User: What is the target, and where does the binder sit?

Model: It is an Hsp20/alpha crystallin family protein from Bacillaceae. The site combines helices, neighbouring strands and loops.

User: Here is the target: MSFENLEKIFQFHENPTNEKLWNNLFQDASQQAFFSNRNSIKSNNQFPPCDFYVKDGHYFIEVELPGIMSENIGIKCEGNELHIAGQYKTLHEEYAYYLKERQNRSFHKVITLPTTFIKEDISCELKYGILSVKIPQP

And the starting minibinder: SMEVLKDAIEDFKELLKERGLKDYLKKAKKLQKKVLNGDKKAILKLIEVAKEVIRYAENNDYDEDLYNIAFWVAALLIYRYEKVEAEEKAAQ

Modelled complex:
């Protein structure tokens, strides 16, 4: 997977006629209230591990999701927020486990950038178990 | 893919069952077949169920796992709705 294969990762909000459904999801879900009460919930918000940094005129967001399939990750721009959501499924109910420690859970990570950005500026790749998202600085 | 959506709905239903949310589980079970068959009204109805569960999770000890699966299911359903609309327009 490379930055040129952006369409393999779900990019929610591809169609302007459905913008209302997406906006209702974010507004009705009370995303700001849920994440702003982060001391009680975000104490376990170590999953998935994520770094956010700037380099060579670009913002980079790196998310550790070893073994995830690209179809289980979705990204969406919302103003100056990058939303990364999906399911990290490691549990196979047909297996007999003697030890099970790898995370098996859905996730929703929100990264707030200093400026607004548009979907067309986003590049991403999933390589070596890391989702890398690249956004040019204005 | 349809397999991703089907798996997400099954996980959503299982967590609803574990949380004792019988009414939401019943609605999800009722709607699932029509959703997977591309019924736009059923898709919209299940989106509303997922949004209600999101609100429930926020109001019940900030149940992160329930919140996350409900959000993911809602997002996949909106994506499904978009695909069904696109297929209808291409057929016109």
């Amino acid at each position: 997977m490379s930055f040129e294969n952006l369409e393999k990762i779900f990019q929610f909000h591809e169609n302007p006629t459905n913008e209302k459904l997406w906006n209702n999801l974010f507004q009705d879900a009370s995303q700001q209230a849920f994440f702003s009460n982060r001391n009680s919930i975000k104490s376990n918000n170590q999953f998935p591990p994520c770094d956010f940094y700037v380099k060579d005129g670009h913002y980079f967001i790196e998310v550790e999701l070893p073994g995830i399939m690209s179809e289980n990750i979705g990204i969406k721009c919302e103003g100056n927020e990058l939303h990364i959501a999906g399911q990290y499924k490691t549990l196979h109910e047909e297996y007999a486990y003697y030890l099970k420690e790898r995370q098996n859970r859905s996730f929703h990570k929100v990264i707030t950038l200093p400026t607004t950005f548009i979907k067309e500026d986003i590049s991403c790749e999933l390589k070596y178990g890391i989702l890398s998202v690249k956004i040019p600085q204005p | 893919s349809m397999e991703v959506l089907k798996d997400a709905i099954e996980d959503f239903k299982e967590l609803l069952k574990e949380r004792g949310l019988k009414d939401y589980l019943k609605k999800a079970k009722k709607l699932q077949k029509k959703v997977l068959n591309g019924d736009k009204k059923a898709i919209l109805k299940l989106i509303e169920v997922a949004k209600e569960v999101i609100r429930y999770a926020e109001n019940n000890d900030y149940d992160e796992d329930l919140y996350n699966i409900a959000f993911w299911v809602a997002a996949l359903l909106i994506y499904r709705y978009e695909k069904v609309e696109a297929e209808e327009k291409a057929a016109q």

How are changes judged?

Model: Each step is compared with the baseline, the best design so far. All structures and outcomes are computed, and none is confirmed by experiment.

User: What do p.Leu44Arg, p.Phe71Leu and p.Tyr79Gly do to the binder?

Model: It ranks far lower, with no reliable placement. Leu44 touches target Leu21, Phe71 sits among target Leu25, Phe26, Ala85 and His108, and Tyr79 meets target Phe10 and Phe12. Each swap plausibly weakens hydrophobic packing.

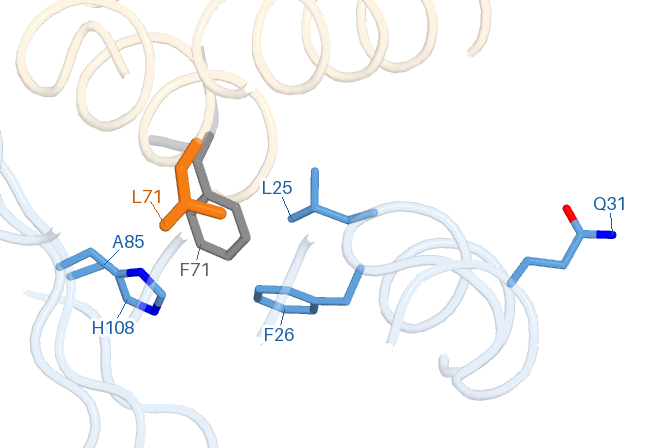
Binder p.Phe71Leu near target Leu25, Phe26 and His108, with old side chains gray, new ones orange and target residues blue. Throughout, dashed lines are the polar contacts of just the one model drawn; only those that persist from model to model count as bonds in the text.

User: And p.Asp61Thr, p.Tyr67His and p.Tyr79Asn?

Model: This ranks higher and becomes the baseline. Binder residue 67, in helix 4, trades target Phe34 for Ala29, Gln31 and a hydrogen bond to His108. Residue 79 shifts from target Phe10 and Phe12 to Trp22, while loop residue 61 still has no stable contact. The new bond may help, but no swap is isolated.

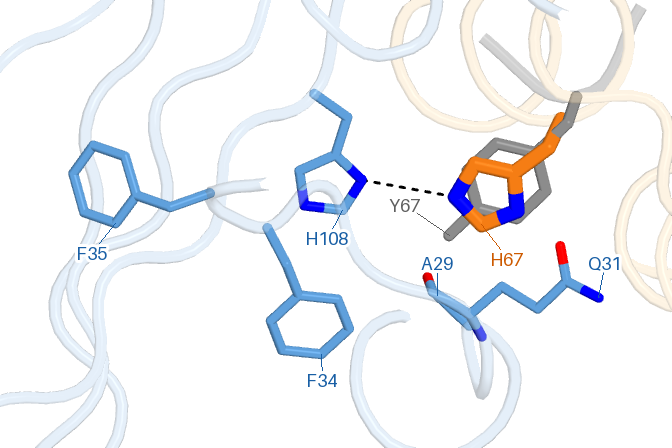
Binder p.Tyr67His near target Ala29, Gln31, Phe34 and His108.

User: What about p.Phe71Gln, p.Ala74Met and p.Ile78Glu?

Model: The design ranks far lower and its position is uncertain. In the baseline, all three helix 4 residues touch target Leu25, and Ile78 also meets target Leu21 and Trp22. Polar or charged replacements probably suit this greasy surface poorly.

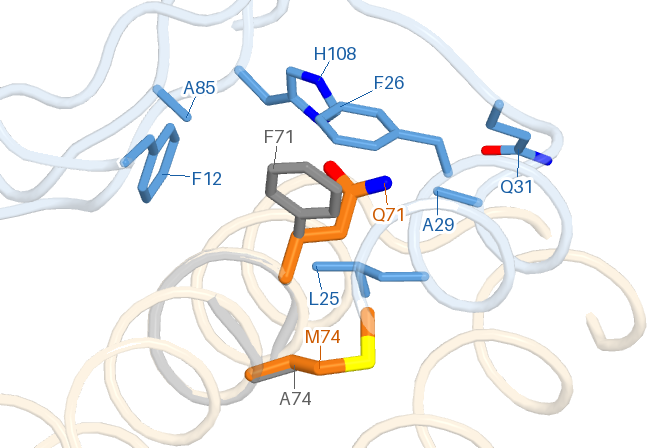
Binder p.Phe71Gln and p.Ala74Met overlaid on the baseline pose, near target Leu25 and Phe26.

User: Next, p.His67Ser, p.Phe71Asn and p.Ala75Val?

Model: Far lower, without a dependable pose. Serine may not reach target His108 as His67 does, asparagine lacks Phe71's broad ring, and valine could crowd target Phe12 and Trp22, where Ala75 fits.

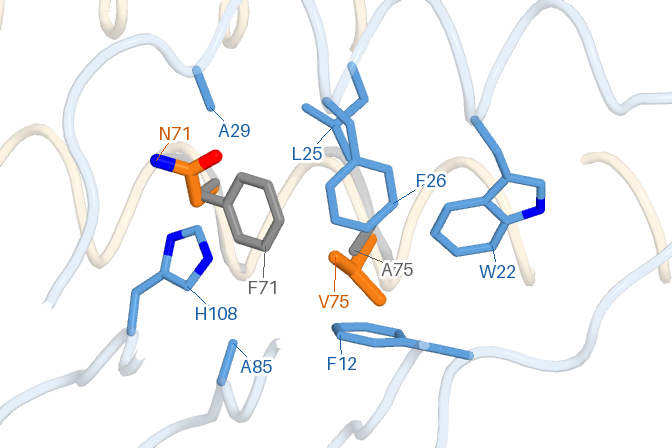
Binder p.Phe71Asn and p.Ala75Val overlaid on the baseline pose, near target Phe12, Trp22 and Phe26.

User: How do p.Glu64Ser, p.Asp65Tyr and p.Leu76Tyr fare?

Model: They rank far lower, and docking is unresolved. Tyrosine cannot keep Asp65's salt bridge to target Arg105. Binder Glu64 only grazes the target and Leu76 has no consistent partner, so contacts explain little more.

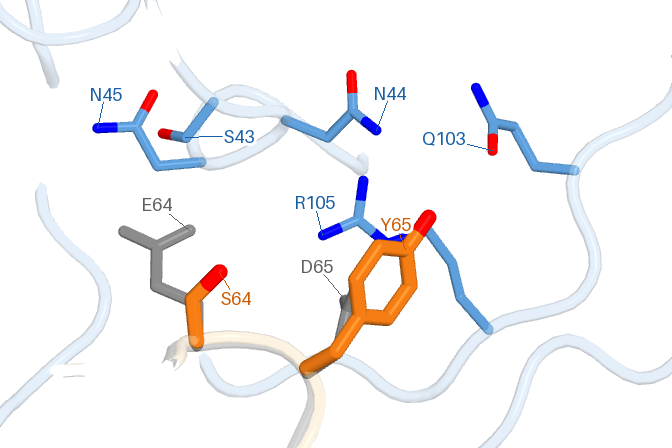
Binder p.Glu64Ser and p.Asp65Tyr overlaid on the baseline pose, near target Ser43 and Arg105.

User: Suppose we take p.Asp7Asn, p.Asp65Glu and p.Phe71Leu?

Model: That ranks far lower, with no trustworthy arrangement. Binder Asp7 merely brushes target Gln87, and glutamate retains the charge facing target Arg105. Suspicion falls on leucine, which is hydrophobic but may underfill Phe71's pocket.

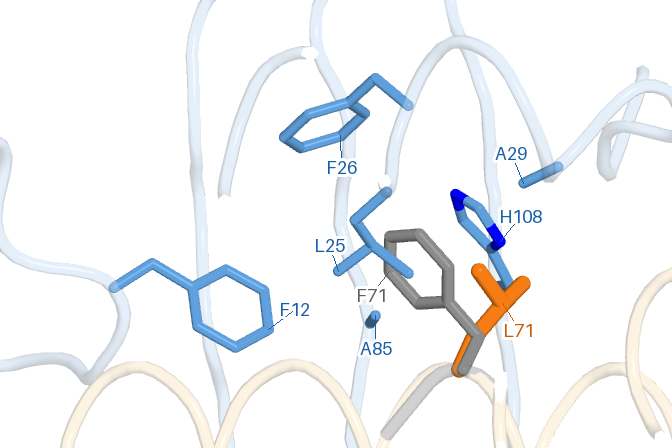
Binder p.Phe71Leu overlaid on the baseline pose, near target Phe12, Leu25 and Phe26.

User: What follows from p.Trp72Gln, p.Ala74Tyr and p.Leu76Asn?

Model: A far lower rank and an unsettled pose. Binder Trp72 lies across target Phe12, Ile73, Ala85 and Gly86 and hydrogen-bonds to Gln87. Glutamine cannot cover that area, and tyrosine may be too bulky where Ala74 meets target Leu25.

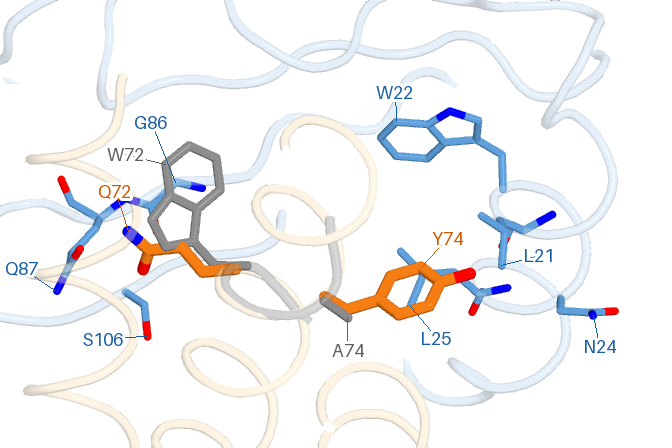
Binder p.Trp72Gln and p.Ala74Tyr overlaid on the baseline pose, near target Leu25, Gly86 and Gln87.

User: And p.Asp11Leu, p.Leu44Pro and p.Glu58Asp?

Model: These rank far lower, leaving placement in doubt. Leucine cannot reproduce Asp11's hydrogen bond to target Gln87 or its salt bridge to target Lys89. Proline may distort binder helix 3, and aspartate may fall short of Glu58's partner, target Ser30.

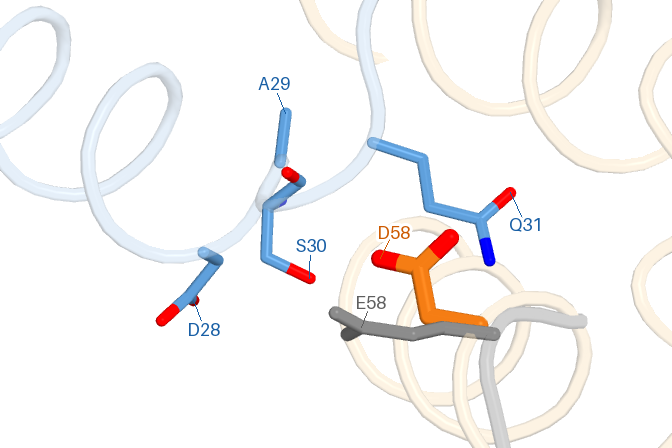
Binder p.Glu58Asp overlaid on the baseline pose, near target Asp28 and Ser30.

User: What of p.Ile54Ala, p.Asn68Val and p.Phe71Tyr?

Model: The variant ranks far lower and finds no convincing pose. Alanine shortens Ile54's reach toward target Ala29, and valine puts a branched group where Asn68 meets target Ser106 and Phe107. Tyrosine keeps the ring, but its hydroxyl may fit the pocket badly.

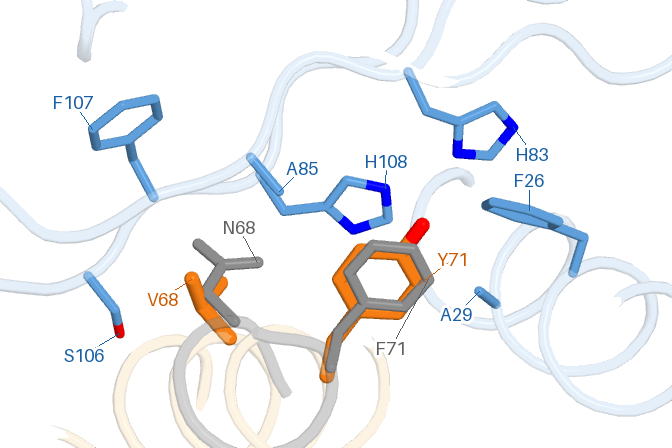
Binder p.Phe71Tyr and p.Asn68Val near target Phe26, Ala85, Ser106 and Phe107.

User: Then p.Lys51Tyr, p.Phe71His and p.Glu85Asp?

Model: Far lower, with no clear binding mode. Tyrosine forfeits Lys51's salt bridge to target Asp28, histidine brings a smaller, polar ring to position 71, and aspartate may miss Glu85's hydrogen bond to target Asn18.

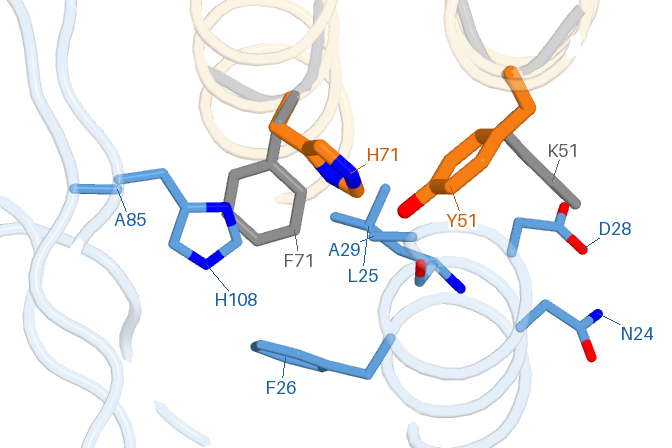
Binder p.Phe71His and p.Lys51Tyr overlaid on the baseline pose, near target Phe26 and Asp28.

User: How about p.Ala8Val, p.Leu44Arg and p.Glu64Leu?

Model: The rank is far lower and the pose unreliable. Binder Ala8 and Glu64 only skim the target, so a likely cost is arginine's charge beside target Leu21, though nothing isolates it.

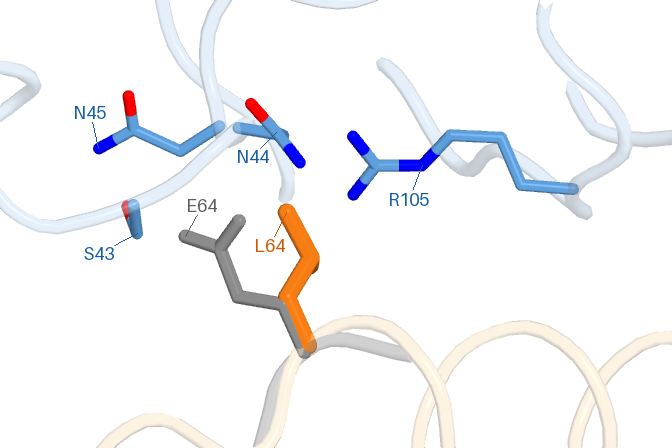
Binder p.Glu64Leu overlaid on the baseline pose, near target Ser43, Asn44 and Arg105.

User: What happens with p.Val4Ser, p.Ile54Leu and p.Glu85Met?

Model: It ranks far lower. Binder Ser4 exchanges packing on target Glu71 for a hydrogen bond to Asn72, but Leu54 hardly reaches target Ala29, and Met85 loses the bond to target Asn18. Binder Leu44 also leaves target Leu21 and Lys51 loses its salt bridge, suggesting that helix 3 loosens.

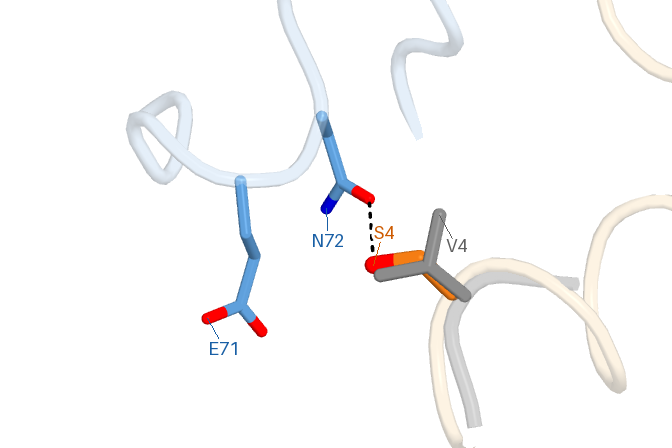
Binder p.Val4Ser near target Glu71 and Asn72.

User: And p.Glu58Tyr, p.Glu64Ala and p.Asp65Thr?

Model: This ranks far lower. Binder Tyr58 rests on target Ser30, Ala33 and Phe34, Ala64 reaches Phe34 too, and Arg55 gains packing on target Asp28. That apparently fails to offset losing the hydrogen bond to target Ser30 and the salt bridge to target Arg105.

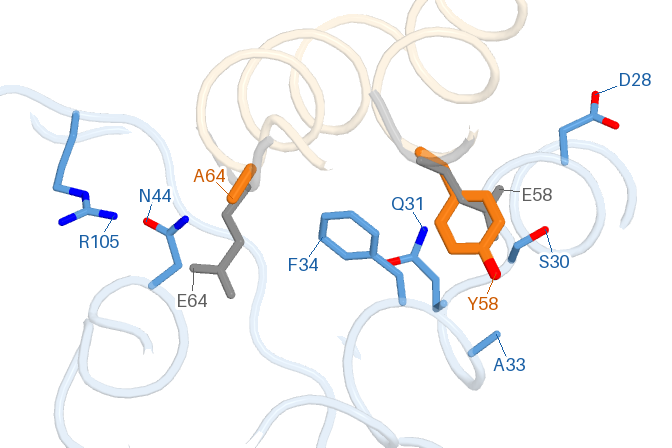
Binder p.Glu58Tyr and p.Glu64Ala near target Ser30, Ala33, Phe34 and Arg105.

User: Where do p.Asp11Pro, p.Asp65Gln and p.Asn68Gln land?

Model: Far lower, with no firm placement. The charges paired with target Lys89 and Arg105 disappear, and proline may kink binder helix 1. Glutamine could also be too long for Asn68's place against target Ser106 and Phe107.

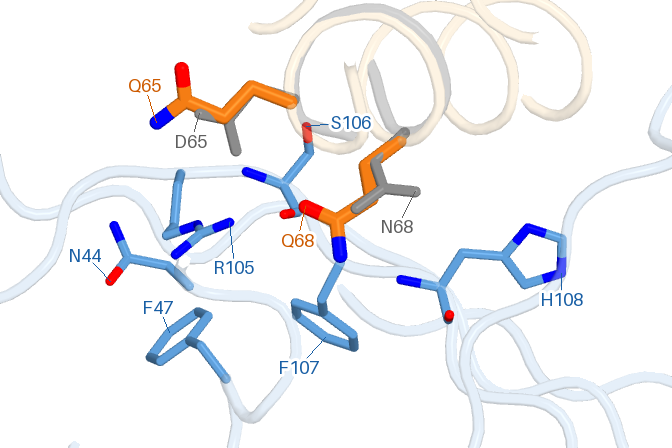
Binder p.Asn68Gln and p.Asp65Gln overlaid on the baseline pose, near target Arg105, Ser106 and Phe107.

User: What about p.Val4Ala, p.Asn68His and p.Tyr81Arg?

Model: They rank far lower, and the complex is poorly defined. Alanine offers target Glu71 less surface, histidine may crowd target Ser106 and Phe107, and arginine replaces a ring lying against target Asn18 and Leu21.

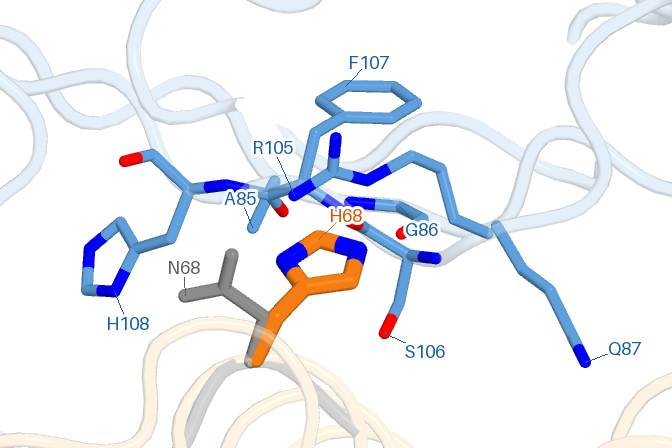
Binder p.Asn68His overlaid on the baseline pose, near target Ser106 and Phe107.

User: Next, p.Leu44Arg, p.His67Glu and p.Glu82His?

Model: The result ranks far lower, with no credible pose. Charge again confronts target Leu21, and the swaps risk His67's hydrogen bond to target His108 and Glu82's to target Trp22.

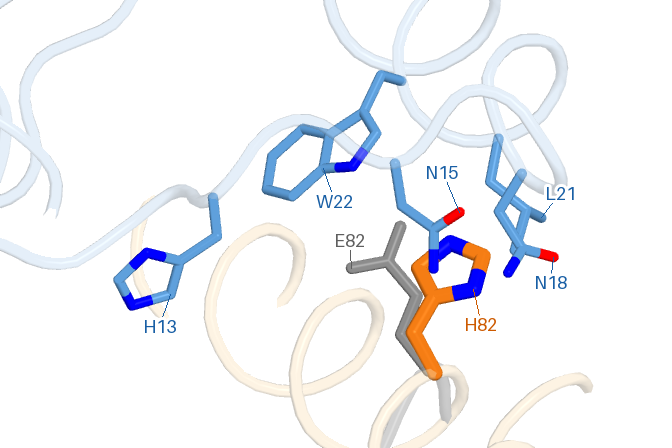
Binder p.Glu82His overlaid on the baseline pose, near target Asn15, Asn18 and Trp22.

User: How do p.Asn37Lys, p.Glu58Lys and p.His67Tyr compare?

Model: They rank lower. Binder Lys58 trades the hydrogen bond to target Ser30 for one to the backbone of target Asp28, and touches Phe34. Tyr67 still bonds to target His108, while exchanging Gln31 for Phe35. Residue 37 remains without a stable contact. These contacts do not clearly explain the drop.

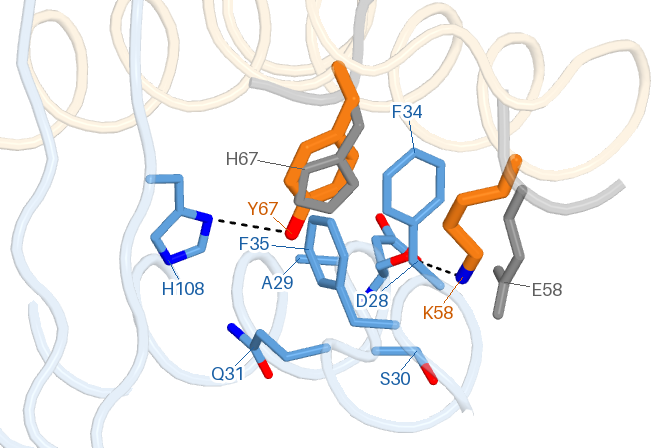
Binder p.His67Tyr and p.Glu58Lys near target Asp28, Phe34, Phe35 and His108.

User: And p.Glu3Arg, p.Leu36Phe and p.Glu58Lys?

Model: This ranks higher and becomes the baseline. Binder Lys58 gives up the bond to target Ser30 and lies against Gln31 and Phe34, while residues 3 and 36 make no lasting contact before or after. Binder Asp11 gains a hydrogen bond to target Asn104, and Ile54 and Arg55 settle against target Asp28, although Asp65 loses its salt bridge. Lys58 also appears in the previous step, so its companions evidently matter.

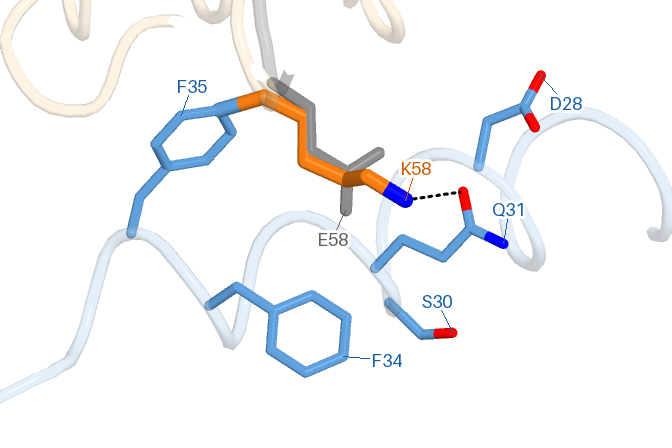
Binder p.Glu58Lys near target Ser30, Gln31 and Phe34.

User: Which design is best overall?

Model: That one, which ranks far higher than the start and has a confidently predicted interface. It carries p.Glu3Arg, p.Leu36Phe, p.Glu58Lys, p.Asp61Thr, p.Tyr67His and p.Tyr79Asn.

Its sequence is: SMRVLKDAIEDFKELLKERGLKDYLKKAKKLQKKVFNGDKKAILKLIEVAKEVIRYAKNNTYDEDLHNIAFWVAALLINRYEKVEAEEKAAQ

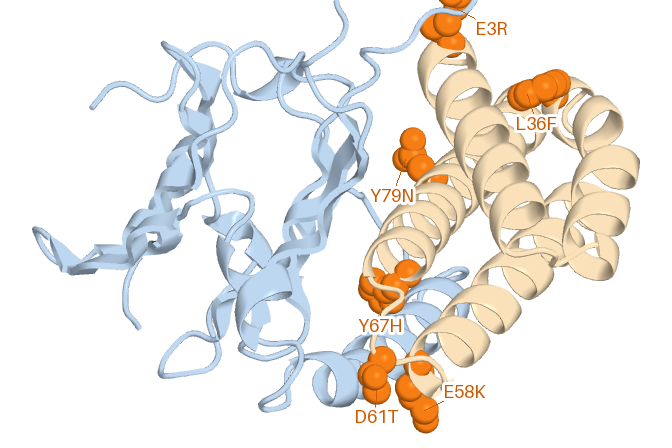
The final complex, target pale blue and binder pale orange, with side chains that differ from the start as orange spheres.

User: What does this target want from a binder?

Model: The predictions favor a hydrophobic core on binder helix 4: Phe71 against target Leu25 and Phe26, Trp72 across the strands, small Ala74 and Ala75, and Ile78 against target Leu21 and Trp22. Leu44, from binder helix 3, also covers Leu21.

Around that core they favor polar partners: binder Asp11 for target Gln87 and Lys89, His67 for target His108, compact Asn68 beside target Ser106, Glu82 for target Trp22, Glu85 for target Asn18, and positive charge near target Asp28. The salt bridge to target Arg105 appears dispensable.

Since swaps always come in groups, individual roles remain inferences. The predictions weigh against replacing binder Phe71, even with another ring, and against putting charge on the hydrophobic patch, enlarging the small core residues or placing proline in the contacting helices.